# Fitting a minibinder to a transposase surface

How does a small protein hold on to a surface where charged groups sit beside an aromatic ring and exposed backbone? This site on a transposase mixes arginines and aspartates with a tryptophan and several small residues, spread over a helix, a strand and a loop. Covering polar groups strips away their water, so a binder must repay that cost with well-placed partners.

Target sequence: MKTESSLIVRAPPGRQLDLLRGEAARIAKANDVNWCTDRAAIGTRFCFDNDKAKTSFARICDDNGVPYQDG

Starting minibinder, 85 residues: SLYTAQQALDIVYNKLDEVDDENDIIVDMRYYKFRKAFISSLKKAFEKEEKYSINDIKKAIIKGYGKASKYVKDEKLFEKLLNIQ

Co-folded model of the target and the binder:
């Protein structure tokens, strides 16, 4: 059984967070995996079916100056 | 009070995230498509005038939910989105 790969992202709610969800959706489609987000204690958790998609999303966070951590 | 188009959109964006946080909602691809369709409808609604009342924003939410409900149909979510002042 494969464990989900996730990042906790500290982005402002509203428009910026939804733009990041758009990036997550594109990455998930490109890797043919599922994704979702839910609330974490200190931000929003972005979950992916594999580490490759998670790593790609982490690069988006880096490119946009968005703080994140493994979650 | 009367709001500009951007202020009206911000009210709805903030409400969407407030509802998600308060109810531990998981945003997956299907719900993301709902949000995208919903916000797209609101942007079009807020192109018609310079200022919008809270009642105008509620009418836009009703219309937007109608268009987006093909992706997610949830009456409790709808009621919560209308709970704005």
């Amino acid at each position: 059984m494969k464990t989900e790969s996730s990042l906790i992202v500290r982005a402002p709610p509203g428009r910026q967070l939804d733009l990041l969800r758009g990036e997550a959706a594109r990455i998930a489609k490109a890797n043919d995996v599922n994704w979702c987000t839910d609330r974490a204690a200190i931000g929003t958790r972005f979950c992916f079916d594999n580490d490759k998609a998670k790593t790609s999303f982490a690069r988006i966070c880096d490119d946009n100056g968005v703080p994140y951590q493994d979650g | 009070s009367l709001y500009t188009a951007q202020q009206a959109l911000d009210i709805v964006y903030n409400k969407l995230d407030e509802v998600d946080d308060e109810n531990d909602i998981i945003v997956d691809m299907r719900y993301y498509k709902f949000r995208k369709a919903f916000i797209s409808s609101l942007k079009k609604a807020f192109e018609k005038e310079e200022k919008y009342s809270i009642n105008d924003i509620k009418k836009a939410i009703i219309k937007g939910y109608g268009k987006a409900s093909k992706y997610v149909k949830d009456e409790k979510l709808f009621e919560k989105l209308l709970n704005i002042q």

Every structure and binding effect here is a prediction model's estimate, presumably reasonable but never measured.

At the start, the binder's first helix brings Tyr13, Asp17 and Asp21 to the interface. A loop lays Ile26 and Val27 along the target's strand, and the binder's second helix contributes Met29, Tyr32 and Arg35. Each trial makes one swap in the template, meaning the best binder so far, and is judged against it.

## Trial 1: I25R

I25R is predicted to impair binding. Ile25, in the binder's loop, only grazes target Thr37 and Asp38, and the arginine variant cannot be placed reliably. An added positive charge may be unwelcome on this arginine-rich surface.

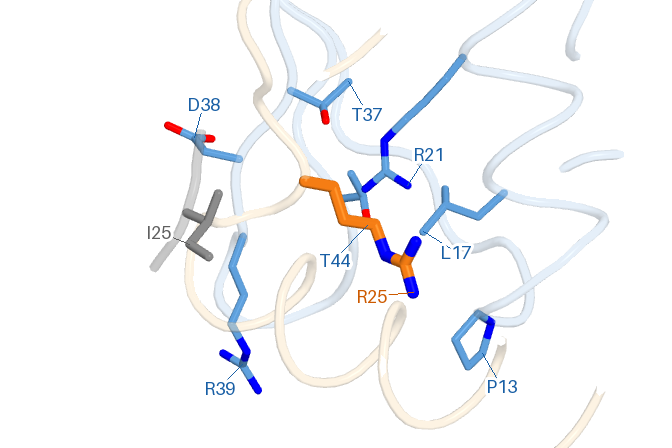
I25R laid onto the template's pose, with the old side chain gray, the new one orange, and target residues including Arg21, Thr37, Asp38 and Arg39 blue. Throughout, dashed lines are the polar contacts of just the one model drawn; some don't hold up in repeat predictions, and the text doesn't count them.

## Trial 2: D21N

With D21N, the modelled interaction gets weaker. Asp21, on the binder's first helix, rests against target Arg39, while the variant's position is uncertain. Asparagine keeps the size but drops the charge, perhaps giving up an attraction with nothing in return.

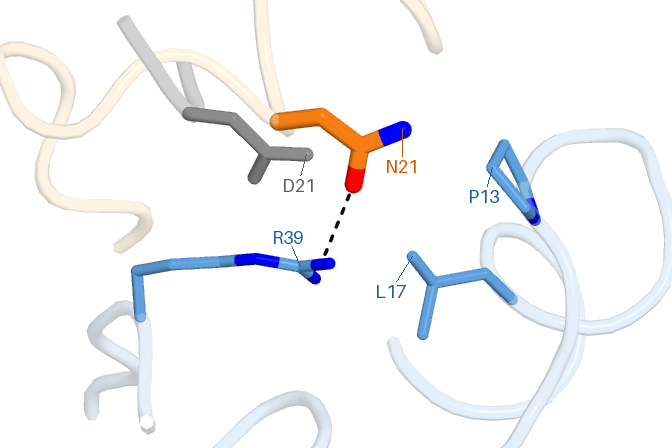
D21N with target Pro13, Leu17 and Arg39.

## Trial 3: V27E

V27E is predicted to be deleterious. Loop residue Val27 of the binder lies against target Arg21 and makes a backbone-to-backbone hydrogen bond with target Thr37. Glutamate could in principle pair with the arginine, yet no dependable arrangement emerges. Valine's liking for an extended backbone may matter more.

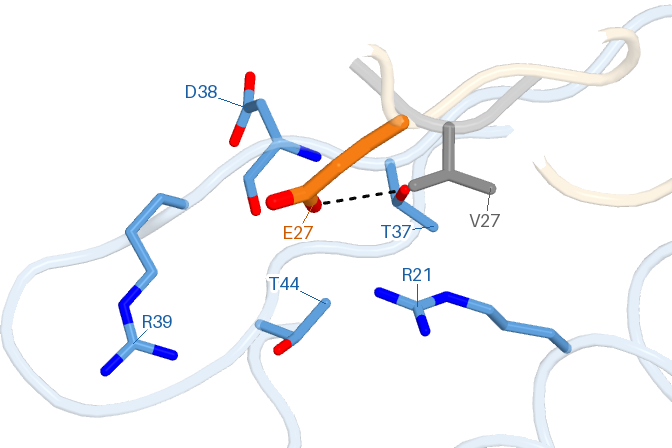
V27E amid target Arg21, Thr37, Asp38 and Arg39.

## Trial 4: Y13Q

The Y13Q swap is predicted to diminish binding. From the binder's first helix, Tyr13 covers target Gly14, Arg15 and Asp18. Glutamine leaves the docking unresolved, possibly because a flexible chain cannot replace a broad, rigid ring.

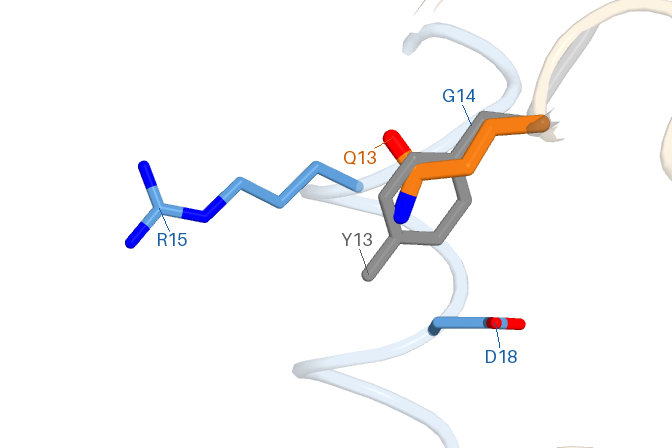
Y13Q overlaid on the template's pose, beside target Gly14, Arg15 and Asp18.

## Trial 5: D28I

D28I weakens the modelled interaction. The binder's Asp28 sits in the loop and just brushes target Trp35 and Cys36, and with isoleucine the complex is poorly defined. Such light contacts do little to explain the loss.

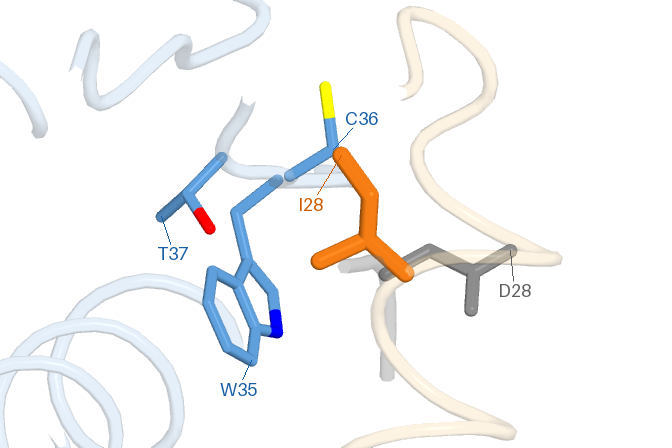
D28I laid onto the template's pose, near target Trp35, Cys36 and Thr37.

## Trial 6: M29F

Predicted binding falls with M29F. Met29, on the binder's second helix, nestles against target Ala25 and Trp35, whereas the variant has no trustworthy placement. A stiff, bulky ring may fit poorly where methionine can bend.

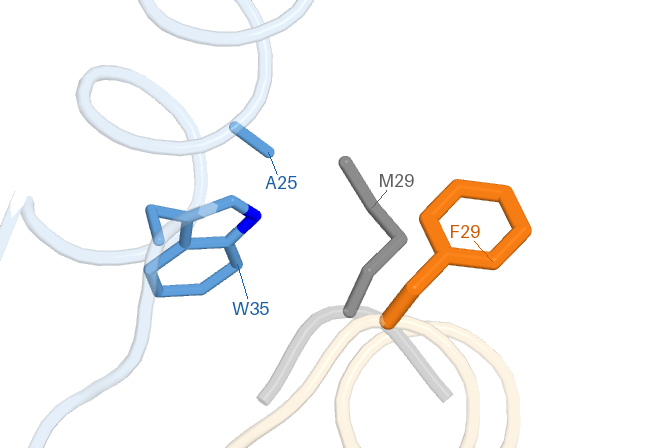
M29F superimposed on the template's pose, with target Ala25 and Trp35.

## Trial 7: D28N

D28N is predicted to impair binding. Although binder Asp28 hardly meets target Trp35 and Cys36, even its amide counterpart leaves the binding mode in doubt. This suggests that the carboxylate itself matters, perhaps for loop shape or overall charge.

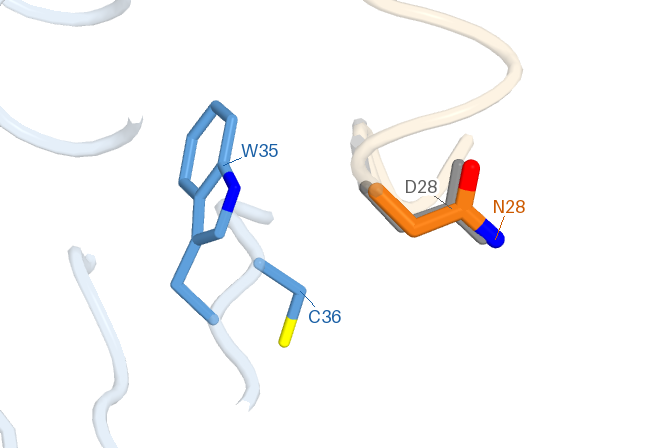
D28N next to target Trp35 and Cys36.

## Trial 8: R35E

The modelled interaction gets weaker with R35E. Arg35, on the binder's second helix, forms a salt bridge with target Asp18 while sitting near the like-charged target Arg21. The reversal yields no reliable complex, so facing Asp18 with an acid probably costs more than relieving the repulsion gains.

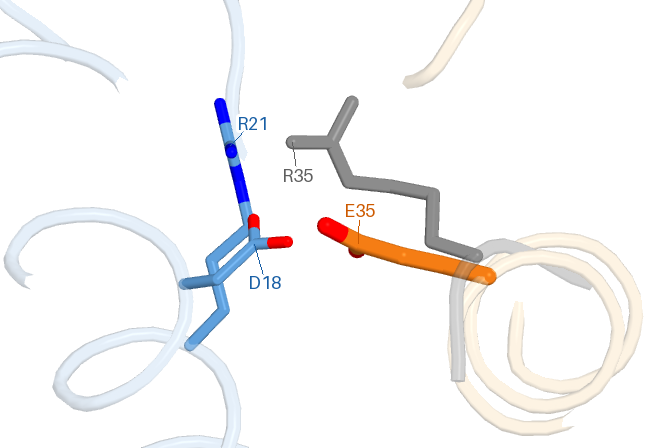
R35E laid onto the template's pose, with target Asp18 and Arg21.

## Trial 9: D24E

D24E is expected to diminish binding. Asp24, in the binder's loop, has no persistent contact with the target, and the longer glutamate gives an uncertain placement. The contacts do not account for this result.

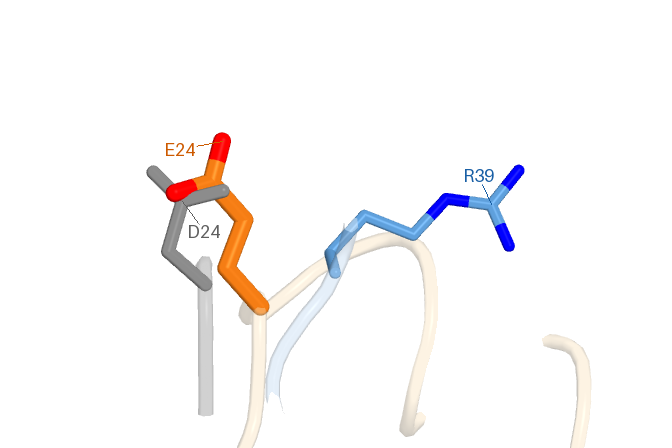
D24E with target Arg39.

## Trial 10: L42A

L42A is predicted to boost binding greatly, and the variant becomes the template. Neither leucine nor alanine at this position in the binder's second helix steadily touches the target. Elsewhere, binder Asp17 stops packing against target Pro13, and binder Tyr32 against target Ala25. Those losses do not explain the gain. One possibility is that the smaller side chain lets the binder's helices settle into a more suitable arrangement.

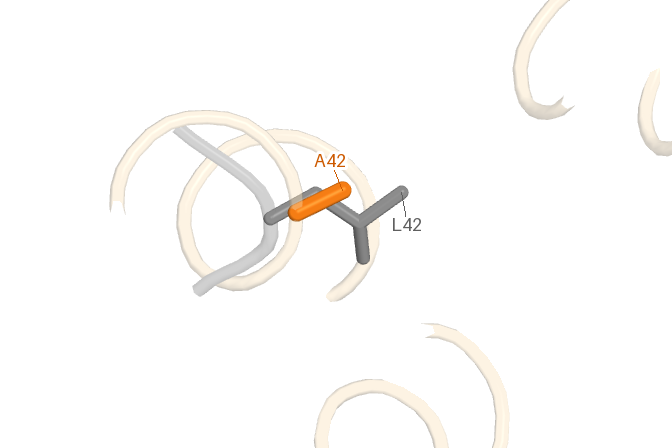
L42A, with no target residue close enough to be drawn.

## Trial 11: Y13F

Y13F makes the modelled interaction much weaker. In this template, binder Tyr13 lies over target Gly14 and Arg15. Phenylalanine lacks only the hydroxyl, yet the variant cannot be docked with confidence, which suggests that a ring alone is insufficient.

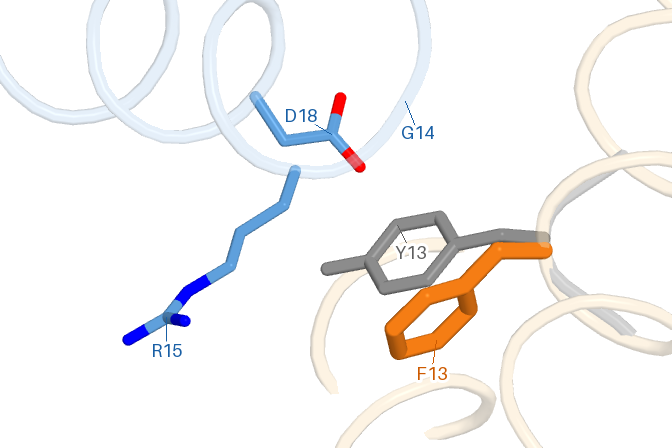
Y13F overlaid on the template's pose, with target Gly14, Arg15 and Asp18.

## Trial 12: Y13H

Y13H is predicted to be strongly deleterious. The packing of binder Tyr13 against target Gly14 and Arg15 gives way to an ill-defined complex. Histidine is aromatic and polar, but shorter. Taken with glutamine and phenylalanine, it points to a need for both tyrosine's ring and its far-reaching hydroxyl.

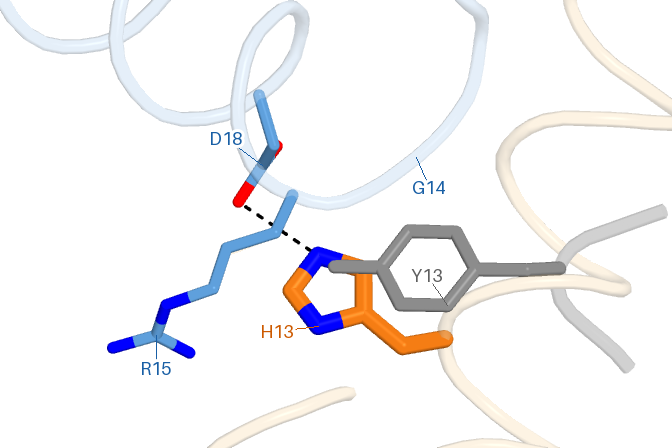
Y13H beside target Gly14, Arg15 and Asp18.

## Trial 13: D21K

D21K is predicted to improve binding and joins L42A in the template. Binder Asp21 by now both leans on target Arg39 and forms a salt bridge with it, and lysine keeps only the packing. However, binder Asp24 picks up a salt bridge to that arginine, and binder Tyr13 gains a hydrogen bond to target Asp18.

Since asparagine fares worse on the earlier template, removing the charge is unlikely to be the whole story. Lysine's long hydrocarbon stem may preserve the packing while leaving the arginine free for another partner.

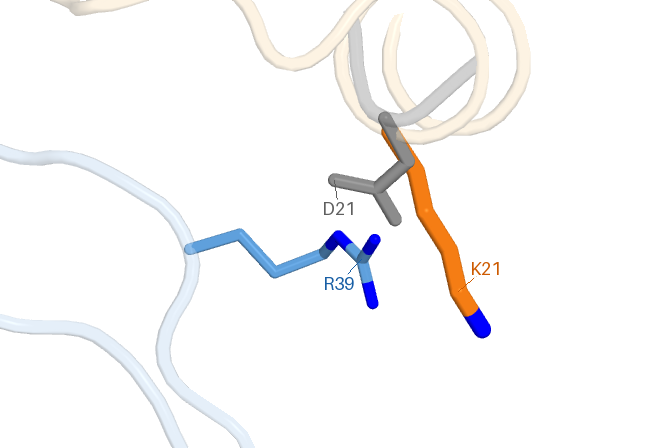
D21K with target Arg39.

## Trial 14: M29E

With M29E the modelled interaction gets stronger, and this swap is also carried forward. Binder Met29 packs against target Ala25 and Trp35, while Glu29 instead hydrogen-bonds to Trp35. Binder Tyr32 also gains packing against target Asp18. Tryptophan has a ring NH that can donate to a carboxylate, and this directional bond may locate the helix better than nonpolar contact does.

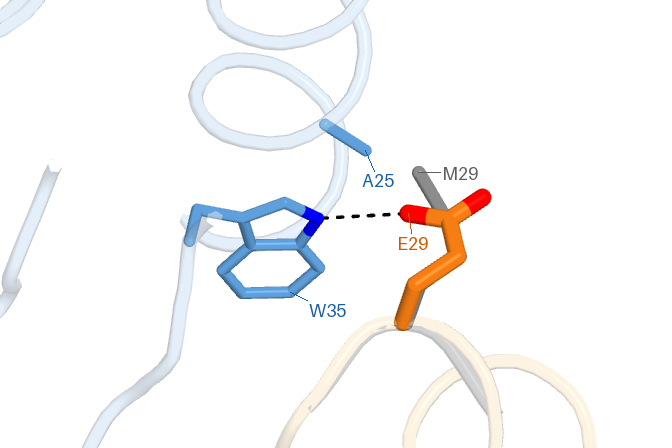
M29E beside target Ala25 and Trp35.

## Trial 15: D28W

Predicted binding drops sharply with D28W. Binder Asp28 still only skims target Trp35 and Cys36, and tryptophan produces no credible placement. Isoleucine, asparagine and tryptophan differ widely in shape but all lack the charge, consistent with a supporting role for the carboxylate.

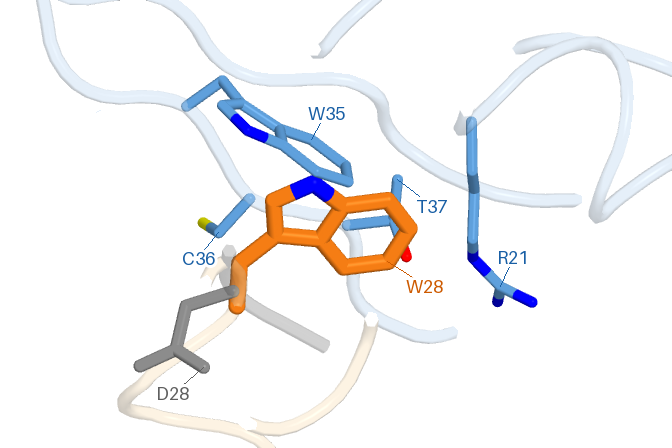
D28W laid onto the template's pose, with target Arg21, Trp35, Cys36 and Thr37.

## Trial 16: R35M

R35M is predicted to impair binding severely. Methionine escapes the repulsion from target Arg21, which it scarcely reaches, but forfeits the salt bridge to target Asp18. That aspartate also loses its hydrogen bond from binder Tyr13 and its packing with binder Tyr32, although binder Asp17 regains contact with target Pro13. Arg35 thus appears to anchor a cluster of interactions around the target's Asp18.

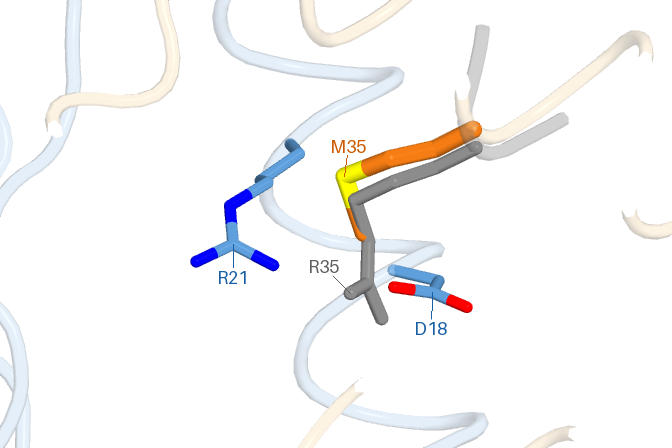
R35M with target Asp18 and Arg21.

## Trial 17: I26V

I26V is predicted to be roughly neutral, so the template keeps Ile26. Both side chains rest on target Cys36 from the binder's loop, though binder Tyr32 loses its packing against target Asp18. Isoleucine's extra carbon seems to add little.

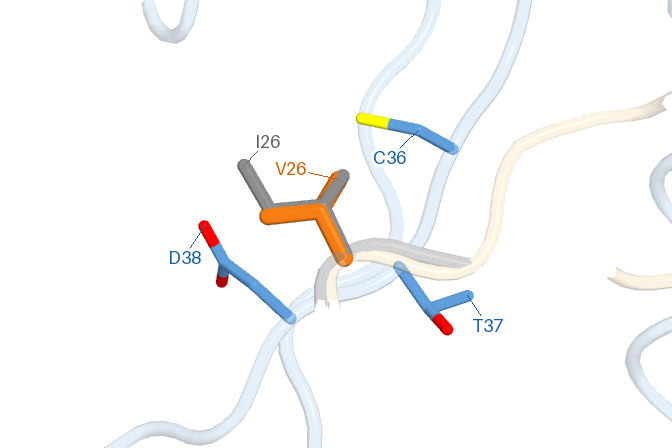
I26V alongside target Cys36, Thr37 and Asp38.

## Trial 18: V27D

V27D greatly weakens the modelled interaction. Binder Val27 packs against target Arg21 and pairs its backbone with target Thr37, while the aspartate variant finds no convincing position. Both acids tried here lose ground, plausibly because they remove nonpolar surface and unsettle the backbone pairing.

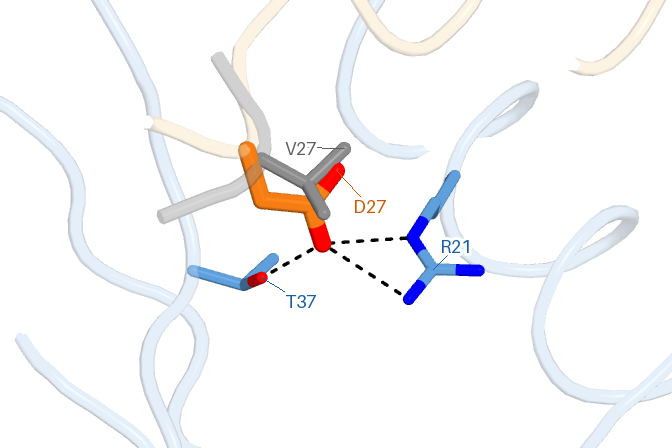
V27D with target Arg21 and Thr37.

## Trial 19: E29L

A large loss of binding is predicted for E29L. Leucine's side chain cannot make the hydrogen bond between binder Glu29 and target Trp35, and the complex becomes uncertain. Together with methionine and phenylalanine, this suggests that a polar acceptor suits the position better than hydrophobic bulk.

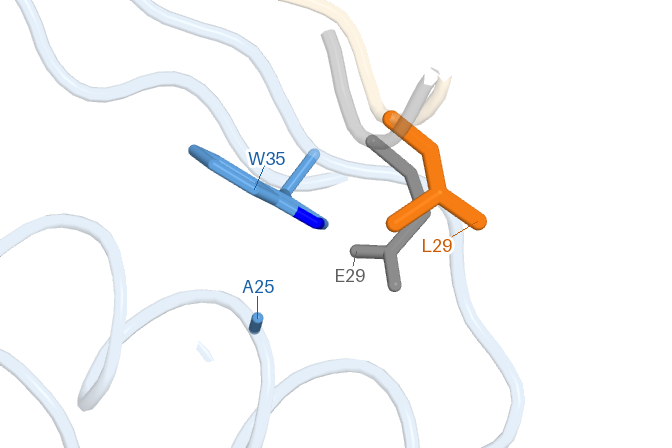
E29L superimposed on the template's pose, near target Ala25 and Trp35.

## The resulting design

The best design of the series carries L42A, D21K and M29E. It is predicted to bind far better than the start, with a confidently modelled interface.

Final sequence: SLYTAQQALDIVYNKLDEVDKENDIIVDERYYKFRKAFISSAKKAFEKEEKYSINDIKKAIIKGYGKASKYVKDEKLFEKLLNIQ

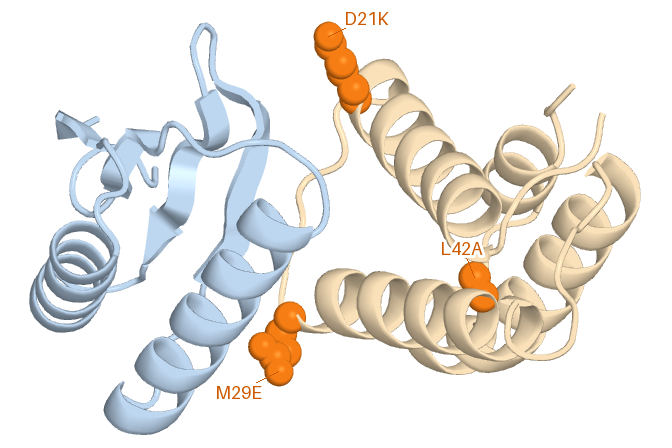
The whole final complex, with the target pale blue, the binder pale orange, and the side chains changed by D21K, M29E and L42A as orange spheres.

## What this target wants from a binder

Along the target's helix, the predictions favor surrounding Asp18 with a salt bridge from binder Arg35, a hydrogen bond from binder Tyr13 and the ring of binder Tyr32. That ring also covers target Arg21, Gly22 and Trp35, while binder Asp17 hydrogen-bonds to the backbone of target Gly14.

Along the strand, they favor branched nonpolar side chains in the binder's loop: isoleucine or valine at 26 against target Cys36, and valine at 27, whose backbone pairs with target Thr37. On either side, binder Glu29 accepts a hydrogen bond from target Trp35, and binder Asp24 pairs with target Arg39 as binder Lys21 packs alongside. The binder's Asp28 and Ala42 are also preferred, despite little or no direct contact.

The predictions argue against replacing binder Tyr13 or Arg35, putting an acid at 27, lengthening Asp24, or removing the charge at 28. They also disfavor asparagine at binder position 21, arginine at 25, and leucine or phenylalanine at 29.